Fitting an antibody to an acidic patch on an addiction module component

A lone tryptophan sat among the glutamates and aspartates of this site on the target, an addiction module component from Cyanobacteriota. With a few leucines and a valine, it offered some nonpolar surface along acidic helices and the loop between them.

The target sequence: MPKLELTVNQVIDLVKQLPKKDKFAVLHALNQETGTRSEEEQSKQEEQQLRALSAKRGLDWDRLSEDDRDVLANKLLR

The starting binder, an antibody Fv: VH: QVQLVQSGAEVKKPGASVKVSCKASGYSFFKSYFHWVRQAPGQGLEWMGRINIARNIAKYAPRLQDRVTMTRDTSTSTVYMELSSLRSEDTAVYYCARHERFKPTGMYVWGQGTTVTVSS VL: DVVMTQSPLSLPVTLGQPASISCKSSQSLVNILGDTLLNWFQQRPGQSPRRLIYKVSNRDSGVPDRFSGSGSGTDFTLKISRVEAEDVGVYYCMQTVENPYTFGQGTRLEIK

The predicted pose of the binder on its target:
């Protein structure tokens, strides 16, 4: 399939011309991709927060077992 | 909800390897541990290990660590368990199971199981 | 390895009667944070296992309240207040304090 070079605005225009069913298919595909990136970013931020909260309690987050981290995180993230 | 679909049954000879896949659906793949648990015919459950998807780090039961490898493919939301140097006592149903990190009250979702038969 | 010993291994029960399953661990299941990491699973005939109870006494969503867990340290109990036909299956306790995670041998619950 030949490569197309389109601006963001041109892509938006093309999507707007799609039938409603196909617009939803594009939205679903994009949400699936961005949902994965959002989960990864959220996970990194949660771990940074947990590391800091653990340190305030005299615990070294990085020395805890993964099972102990799960228990502590459940208590601390509210 | 997350569903786990495992690869089909396998028949192997002693000394071979088997690789079982477990495909997850839904947005929770990256936030998950995936466990592998096996059950020999008429027997109980044996935990084999787990993989932390975000870190791509596996922890194995010591009895199996020389023969088991757990991997993941984030692009297909699939985890794999490979068991090498198969013996007849490895004949079992192999389950994958998921839990969400940092939420011990999270729902465990189990695959349907994959029967692996090792026979001469 | 932490050894998980269940008793009885076979438990015939009359419908509507209570059932009690014991699980004993070879070491304490209390982690560094003071939580006890003991779980109970049910495996109905021909099905994958299902978690019933986590952290000794907490029922998972959708688990009937006739199931209850209790215990501390090394001695744990799963109780079913009134056994129903759908409760037939094998029950396992499991610890997640130490690697490897280990299950009990299983208790087969049958209707007599």
């Amino acid at each position: 399939m030949p490569k197309l070079e389109l601006t963001v605005n041109q892509v938006i225009d093309l999507v707007k011309q799609l039938p409603k069913k196909d617009k939803f298919a594009v939205l679903h595909a994009l949400n699936q991709e961005t949902g994965t990136r959002s989960e990864e970013e959220q996970s990194k931020q949660e771990e940074q927060q947990l590391r800091a909260l653990s340190a305030k309690r005299g615990l070294d987050w990085d020395r805890l077992s993964e099972d102990d981290r799960d228990v502590l995180a459940n208590k601390l993230l509210r | 909800q997350v569903q786990l679909v495992q690869s089909g049954a396998e028949v192997k000879k002693p000394g071979a390897s088997v690789k079982v896949s477990c495909k997850a659906s839904g947005y929770s793949f990256f936030k998950s541990y995936f466990h592998w648990v096996r059950q020999a015919p008429g027997q109980g459950l044996e935990w084999m290990g787990r993989i932390n998807i975000a870190r791509n780090i596996a922890k194995y039961a010591p009895r199996l660590q020389d023969r088991v490898t757990m991997t993941r493919d984030t692009s297909t939301s699939t985890v794999y368990m490979e068991l090498s140097s198969l013996r007849s006592e490895d004949t079992a149903v192999y389950y994958c199971a998921r839990h969400e990190r940092f939420k011990p009250t999270g729902m465990y979702v189990w695959g349907q199981g994959t029967t692996v038969t090792v026979s001469s | 390895d932490v050894v998980m010993t269940q008793s009885p291994l076979s438990l015939p029960v009359t419908l509507g009667q209570p059932a009690s399953i014991s699980c004993k661990s070879s070491q304490s299941l209390v982690n560094i944070l003071g939580d006890t990491l003991l779980n109970w699973f049910q495996q109905r005939p021909g099905q994958s296992p299902r978690r019933l109870i986590y952290k000794v006494s907490n029922r998972d969503s959708g688990v009937p309240d006739r199931f209850s867990g209790s215990g501390s340290g090394t001695d744990f109990t799963l109780k079913i207040s009134r056994v129903e036909a759908e409760d037939v299956g094998v029950y396992y306790c499991m610890q997640t304090v130490e690697n490897p995670y280990t299950f009990g041998q299983g208790t087969r619950l049958e209707i007599k």

Binder residues are marked HC for the heavy chain or LC for the light chain, and unmarked residues belong to the target. Numbering is sequential along each chain. Every structure and outcome here was computed, and none was measured. In each trial, a script applied substitutions to the best design so far, the incumbent.

Trial 1 made HC N56D in CDR-H2, exchanging an amide for an acid. The starting design had no reliable placement on the target, so the asparagine's contacts were unknown. Computed binding stayed about level. The variant could not be placed either, and the start remained the incumbent.

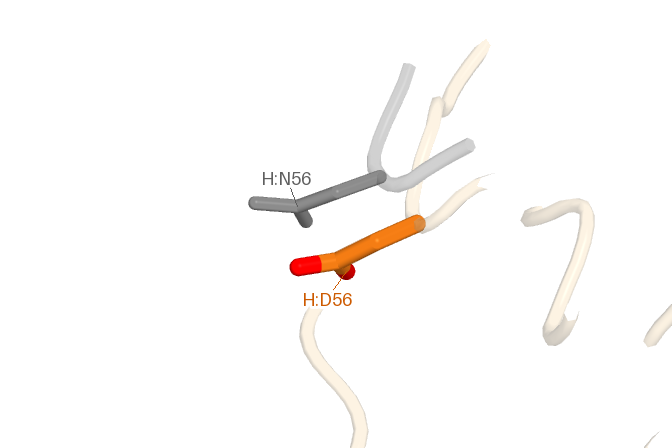
HC N56D, with the old side chain gray and the new one orange; target residues, blue in these close-ups, were too distant to draw. These views use one predicted model apiece and draw its polar contacts as dashes; the description keeps to bonds found in a majority of the models.

Trial 2 combined HC Y27F and HC S28F in CDR-H1 with LC D35G in CDR-L1, again with no known contacts to start from. The design ranked about the same and was set aside. Its position on the target was still uncertain.

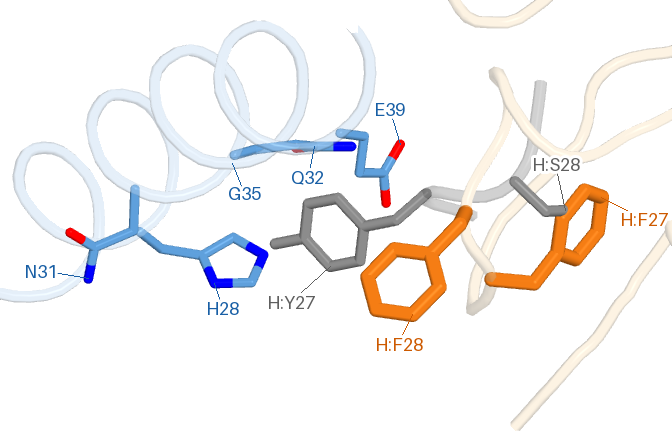
HC Y27F and HC S28F, with target His28, Asn31, Gln32, Gly35 and Glu39.

Trial 3 shifted the start toward positive charge with HC H99R and HC T105K in CDR-H3, plus LC D35N. Predicted binding hardly moved, so nothing was kept. A plausible complex did emerge, in which HC Arg99 formed salt bridges with Glu66, Asp67 and Asp70, LC Asn35 hydrogen-bonded to Asp68, and HC Lys105 found no lasting partner.

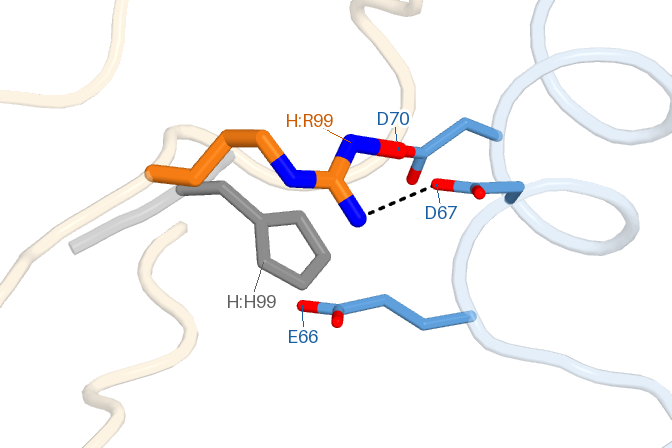
HC H99R with target Glu66, Asp67 and Asp70, the old binder superimposed on the new pose.

Trial 4 moved the charge the other way with HC F30L, HC N52D and HC R55E, at positions whose contacts were also unknown. It too ranked alongside the start, which stayed in place. HC Leu30 lay against Thr36, Glu39 and Glu40, and HC Asp52 paired with Arg69. HC Glu55 bridged to Arg51 but sat near Glu47 and Asp62, where repulsion may have offset the attraction.

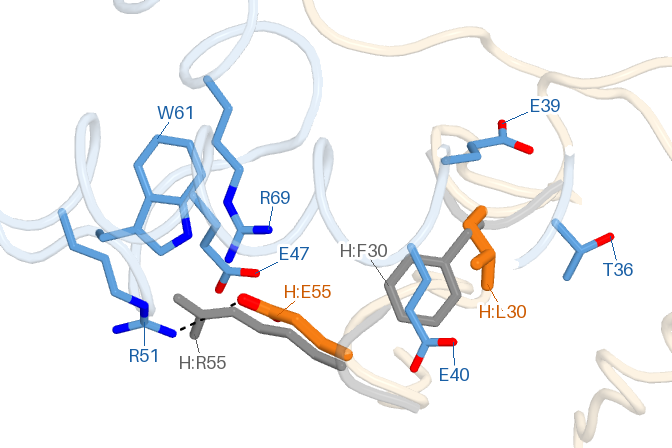
HC R55E and HC F30L with target Thr36, Glu39, Glu40, Glu47 and Arg51, the old binder superimposed on the new pose.

Trial 5 brought HC R55M in CDR-H2 and HC F102Y in CDR-H3 to the still unplaced start. Computed binding went up, and this design became the incumbent. HC Met55 rested against Lys44 and Glu47. HC Tyr102 nestled among Glu46, Leu50, Trp61, Arg69 and Ala73, with a backbone hydrogen bond to Asp70. Both side chains could plausibly cover nonpolar surface, including the carbon stems of charged residues, but their contributions could not be separated.

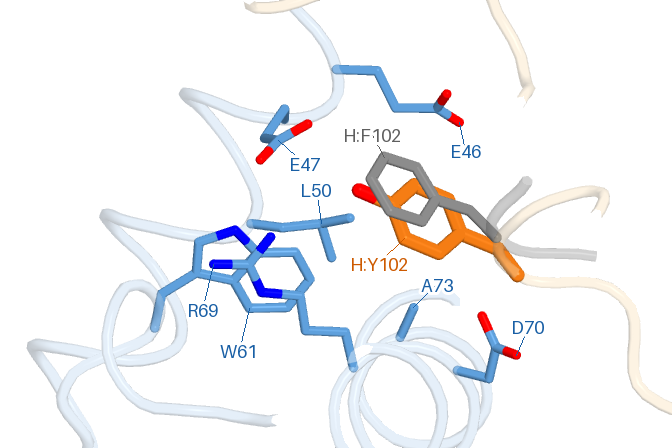
HC F102Y with target Glu46, Leu50, Trp61, Arg69, Asp70 and Ala73.

Trial 6 tested HC R101M, LC I32Y and LC D35M. HC Arg101 had bridged to Glu46 and Glu47 and hydrogen-bonded to the Ser43 backbone, while LC Ile32 touched Leu59 and LC Asp35 touched Val71. Predicted binding was essentially unchanged, and the incumbent stayed. HC Met101 only grazed the target, LC Tyr32 reached both Leu59 and Leu64, and LC Met35 stayed on Val71. A new salt bridge from HC Lys31 to Glu46 may have helped make up for the arginine.

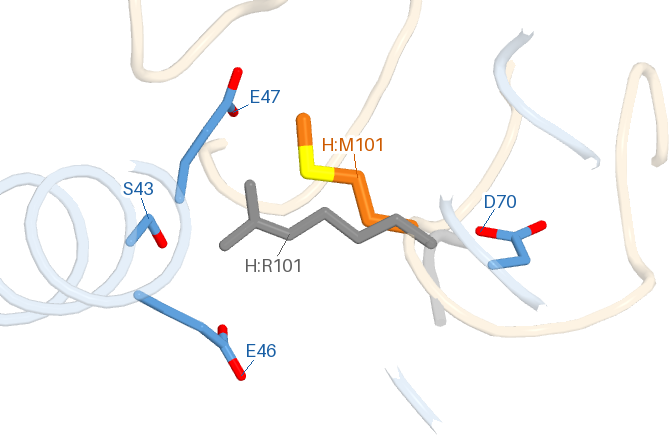
HC R101M with target Ser43, Glu46, Glu47 and Asp70.

Trial 7 made HC N52H, HC H99R and LC T96K, replacing residues that hydrogen-bonded to Glu47, Asp70 and Asp67, respectively. The variant ranked about level and was dropped. HC His52 kept the bond to Glu47, HC Arg99 bridged to Glu66, Asp67 and Asp70, and LC Lys96 paired with Glu66. However, HC Lys59 lost its own bridge to Glu66, suggesting that the new charges partly displaced an existing partner.

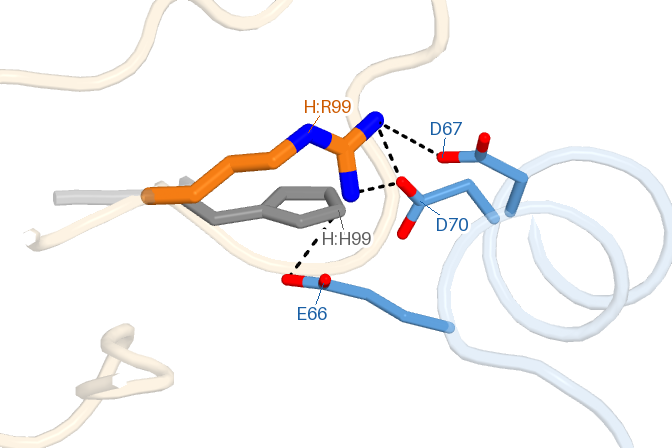
HC H99R with target Glu66, Asp67 and Asp70.

Trial 8 joined HC M107E to LC N31S and LC D35N. HC Met107 had no consistent contact, LC Asn31 hydrogen-bonded to Asp68, and LC Asp35 leaned on Val71. Computed binding held steady, leaving the incumbent in place. Both new LC residues hydrogen-bonded to Asp68, while HC Glu107 remained unengaged. Packing gained at HC Pro104 may have balanced losses elsewhere.

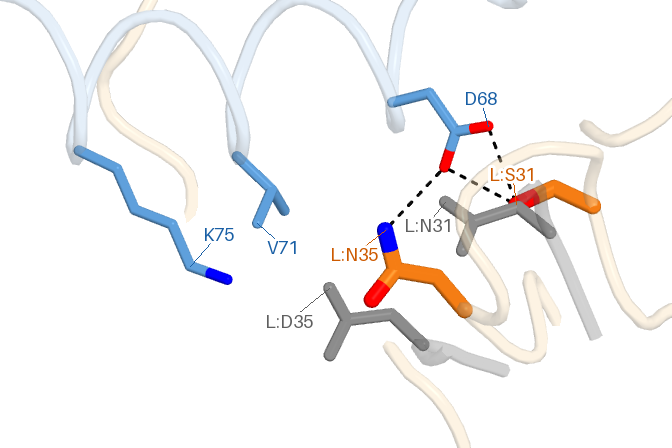
LC D35N and LC N31S with target Asp68, Val71 and Lys75.

Trial 9 was a single substitution in CDR-L1, LC L37I, where leucine had touched Asp67 and Asp68. The variant was predicted to bind more tightly and became the incumbent. LC Ile37 touched only Asp67, and LC Lys55 now met Val71. Isoleucine branches closer to the backbone than leucine, so the gain probably came from shape, perhaps by letting neighboring loops settle better.

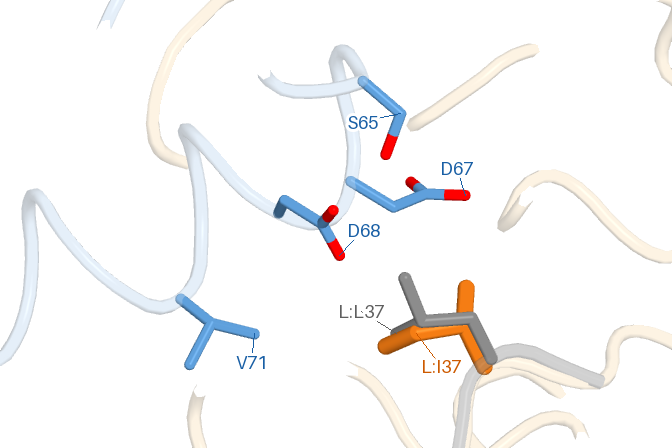
LC L37I with target Ser65, Asp67, Asp68 and Val71.

Trial 10 tried HC H99R alone. The histidine had lain against Glu66 and hydrogen-bonded to Asp70. Predicted binding was weaker, and histidine stayed. HC Arg99 formed salt bridges with Asp67 and Asp70, but HC Asn52 lost its bond to Glu47, HC Ala54 left Ser43, and LC Lys55 left Val71. Accommodating the longer side chain seemed to cost more than its charge returned.

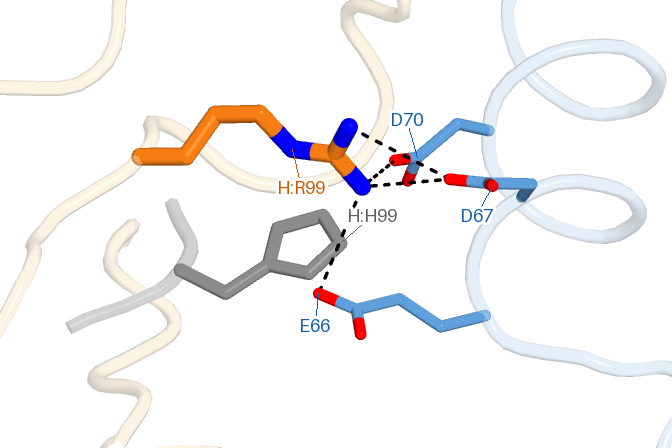
HC H99R beside target Glu66, Asp67 and Asp70.

Trial 11 combined LC D35N, the reversal LC I37L, and LC Y101H in CDR-L3. LC Asp35 had brushed Val71 and Lys75, LC Ile37 touched Asp67, and LC Tyr101 covered Ser65 and Glu66 while hydrogen-bonding to the latter. Computed binding fell sharply, and the variant was discarded. It no longer had a dependable placement, so contacts could not explain the drop. Since LC D35N had appeared twice without apparent harm, the other two substitutions were likelier causes.

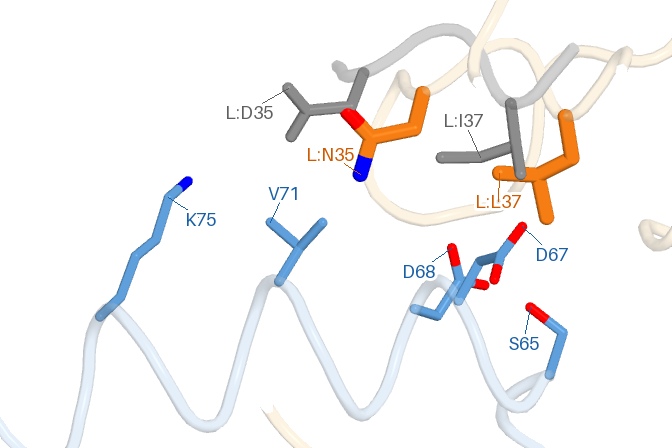
LC I37L and LC D35N with target Ser65, Asp67, Asp68, Val71 and Lys75.

Trial 12 paired HC H99R with HC P104E. The histidine had engaged Glu66 and Asp70, while the proline had no regular partner. This design ranked lower and was not kept. HC Arg99 again bridged to Asp67 and Asp70, and HC Glu104 touched Val71, but Glu66 lost its packing with HC Arg50 and its bridge to HC Lys59. Given trial 10, the arginine could have accounted for the decline.

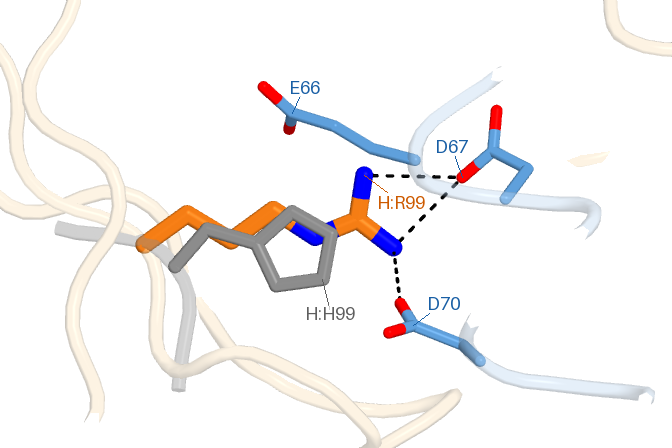
HC H99R near target Glu66, Asp67 and Asp70.

Trial 13 made HC S28N, HC R101K and LC D35L. HC Ser28 had skimmed Glu39, HC Arg101 engaged Ser43, Glu46 and Glu47, and LC Asp35 just reached Val71 and Lys75. Predicted binding was stronger, and all three were carried forward. HC Asn28 made no stable contact, HC Lys101 kept only the Glu47 bridge, and LC Leu35 settled on Val71. Removing an acid near an acidic surface and matching leucine to valine may have helped, though methionine at LC position 35 had brought no net gain in trial 6.

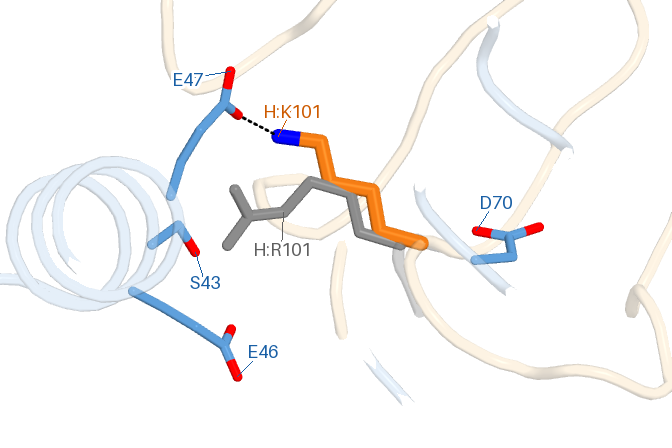
HC R101K with target Ser43, Glu46, Glu47 and Asp70.

Trial 14 introduced HC P104E, HC Y108L and LC I32P. HC Pro104 had grazed Asn74, HC Tyr108 had no steady partner, and LC Ile32 touched Leu64. The trio ranked higher and gave a new incumbent. HC Glu104 lay against Asp70 with a backbone hydrogen bond, HC Leu108 stayed unengaged, and LC Pro32 kept Leu64. HC His99 also gained packing on Asp70, and LC Asn39 a hydrogen bond to Asp67. An acid next to Asp70 offered no charge attraction, so better loop positioning seemed the likelier explanation.

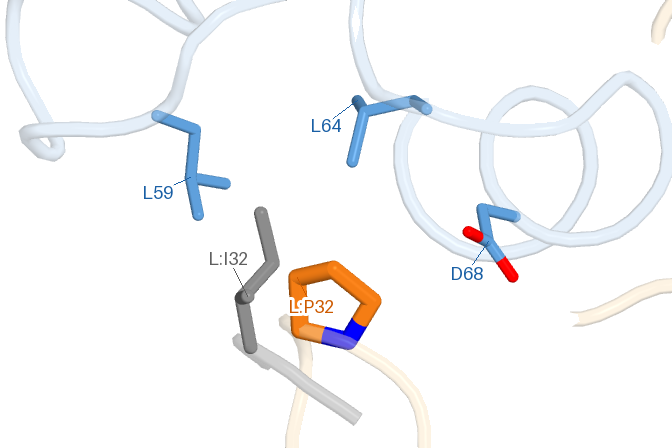
LC I32P with target Leu59, Leu64 and Asp68.

Trial 15 combined two reversals, HC Y102F and HC E104P, with LC N31D. HC Tyr102 had occupied the patch around Leu50, HC Glu104 held Asp70, and LC Asn31 hydrogen-bonded to Asp68. Computed binding went down, so the incumbent stood. HC Phe102 kept the tyrosine's contacts and added Trp61, but HC Pro104 scarcely reached Asp70, and LC Asp31 put a negative charge beside Asp68. That repulsion and the lost hydrogen bonds were plausible causes, especially as proline has no backbone NH to donate.

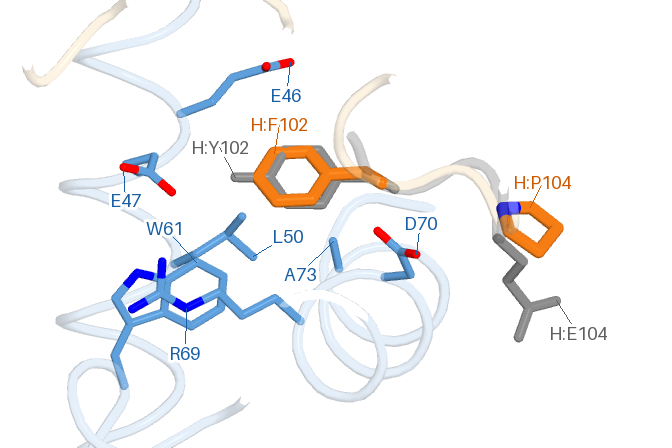
HC Y102F and HC E104P with target Glu46, Leu50, Trp61, Arg69, Asp70 and Ala73.

Trial 16 tested HC F30M, HC R50N and LC Y101L. HC Phe30 had covered Thr36, Glu39 and Glu40, with a backbone hydrogen bond to Ser43. HC Arg50, though close to Arg69, bridged to Glu66, which LC Tyr101 also held. The variant was predicted to bind more weakly and was dropped. HC Met30 retained only Glu39 and Glu40, HC Asn50 offered Glu66 a neutral hydrogen bond, and LC Leu101 lost steady contact. A looser hold on Glu66 probably contributed.

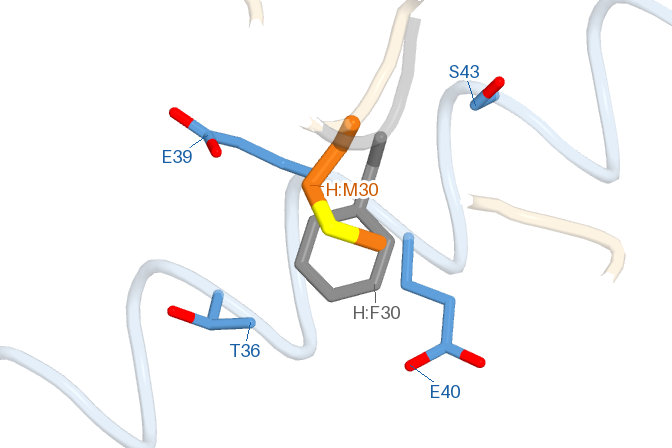
HC F30M with target Thr36, Glu39, Glu40 and Ser43.

Trial 17 made HC Y33R, HC A54S and HC E104R. HC Tyr33 had rested on Glu66 and hydrogen-bonded to Arg69, HC Ala54 skimmed Glu40, Ser43 and Lys44, and HC Glu104 held Asp70. Predicted binding was far weaker, and none was kept. With no trustworthy complex, the cause remained open. One possibility was that HC Arg33 crowded positive charge near HC Arg50 and target Arg69.

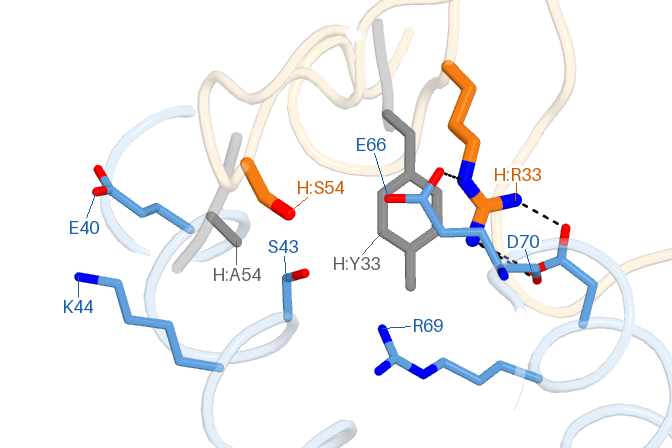
HC Y33R and HC A54S with target Glu40, Ser43, Lys44, Glu66, Arg69 and Asp70.

Trial 18 brought together HC E100D, LC L33F and LC Y101A. HC Glu100 had brushed Asp70, LC Leu33 sat among Leu59, Val71 and Leu72, and LC Tyr101 covered Ser65 and Glu66. The design ranked lower and was set aside. HC Asp100 remained marginal, while LC Phe33 extended its reach to Leu64 and Asp68. LC Ala101 made no lasting contact, and losing the tyrosine may have outweighed the added packing.

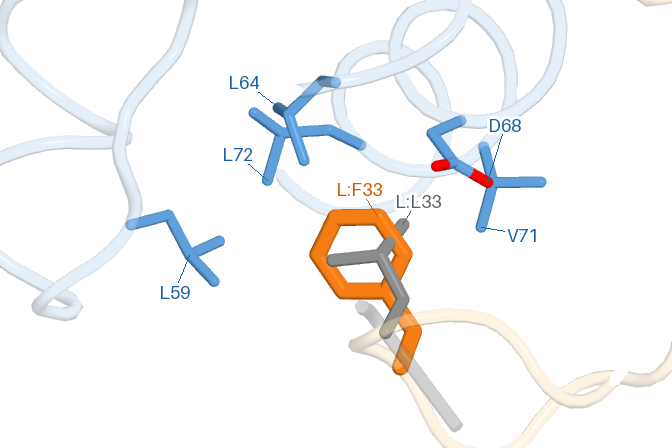
LC L33F with target Leu59, Leu64, Asp68, Val71 and Leu72.

The best design overall came from trial 14: VH: QVQLVQSGAEVKKPGASVKVSCKASGYNFFKSYFHWVRQAPGQGLEWMGRINIAMNIAKYAPRLQDRVTMTRDTSTSTVYMELSSLRSEDTAVYYCARHEKYKETGMLVWGQGTTVTVSS VL: DVVMTQSPLSLPVTLGQPASISCKSSQSLVNPLGLTILNWFQQRPGQSPRRLIYKVSNRDSGVPDRFSGSGSGTDFTLKISRVEAEDVGVYYCMQTVENPYTFGQGTRLEIK

It carried S28N, R55M, R101K, F102Y, P104E and Y108L on HC, and I32P, D35L and L37I on LC. It ranked far above the start, and its interface was predicted with moderate confidence.

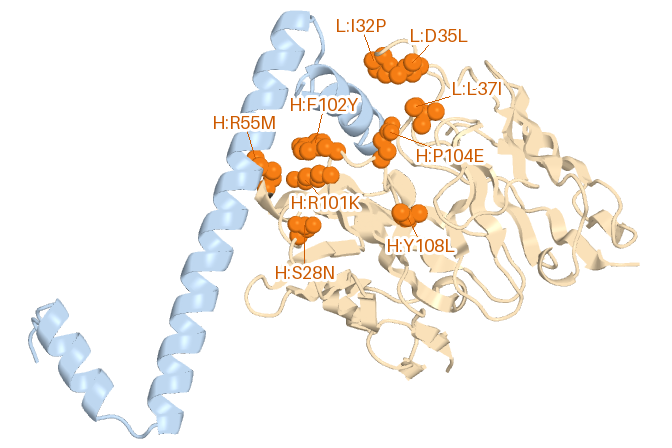
The whole final complex, with the target pale blue, the binder pale orange, and side chains that differ from the start as orange spheres.

Against this target, the predictions favored well-fitted polar partners for the acids. Glu66 took salt bridges from HC Arg50 and HC Lys59 and was flanked by HC Tyr33 and LC Tyr101. Every design that replaced either tyrosine ranked lower, although each carried other substitutions. Asp70 was met by HC His99 and a backbone hydrogen bond from HC Glu104, while Asp67 and Asp68 took neutral donors at LC Asn39, LC Thr96 and LC Asn31. Glu47 paired with HC Lys101 and HC Asn52, and Glu40 with the framework residue HC Arg72.

They also favored nonpolar cover around that network: an aromatic ring at HC position 102 near Leu50, HC Phe30 and HC Met55 along the stretch from Thr36 to Glu47, and LC Pro32, LC Leu33 and LC Leu35 over the target's leucines and Val71. Isoleucine at LC position 37 was the only gain shown in isolation.

The predictions argued against arginine at HC position 99, and less directly against an acid facing Asp68 or removal of the tyrosines around Glu66. Even on so acidic a surface, they favored preserving a close fit over adding positive charge.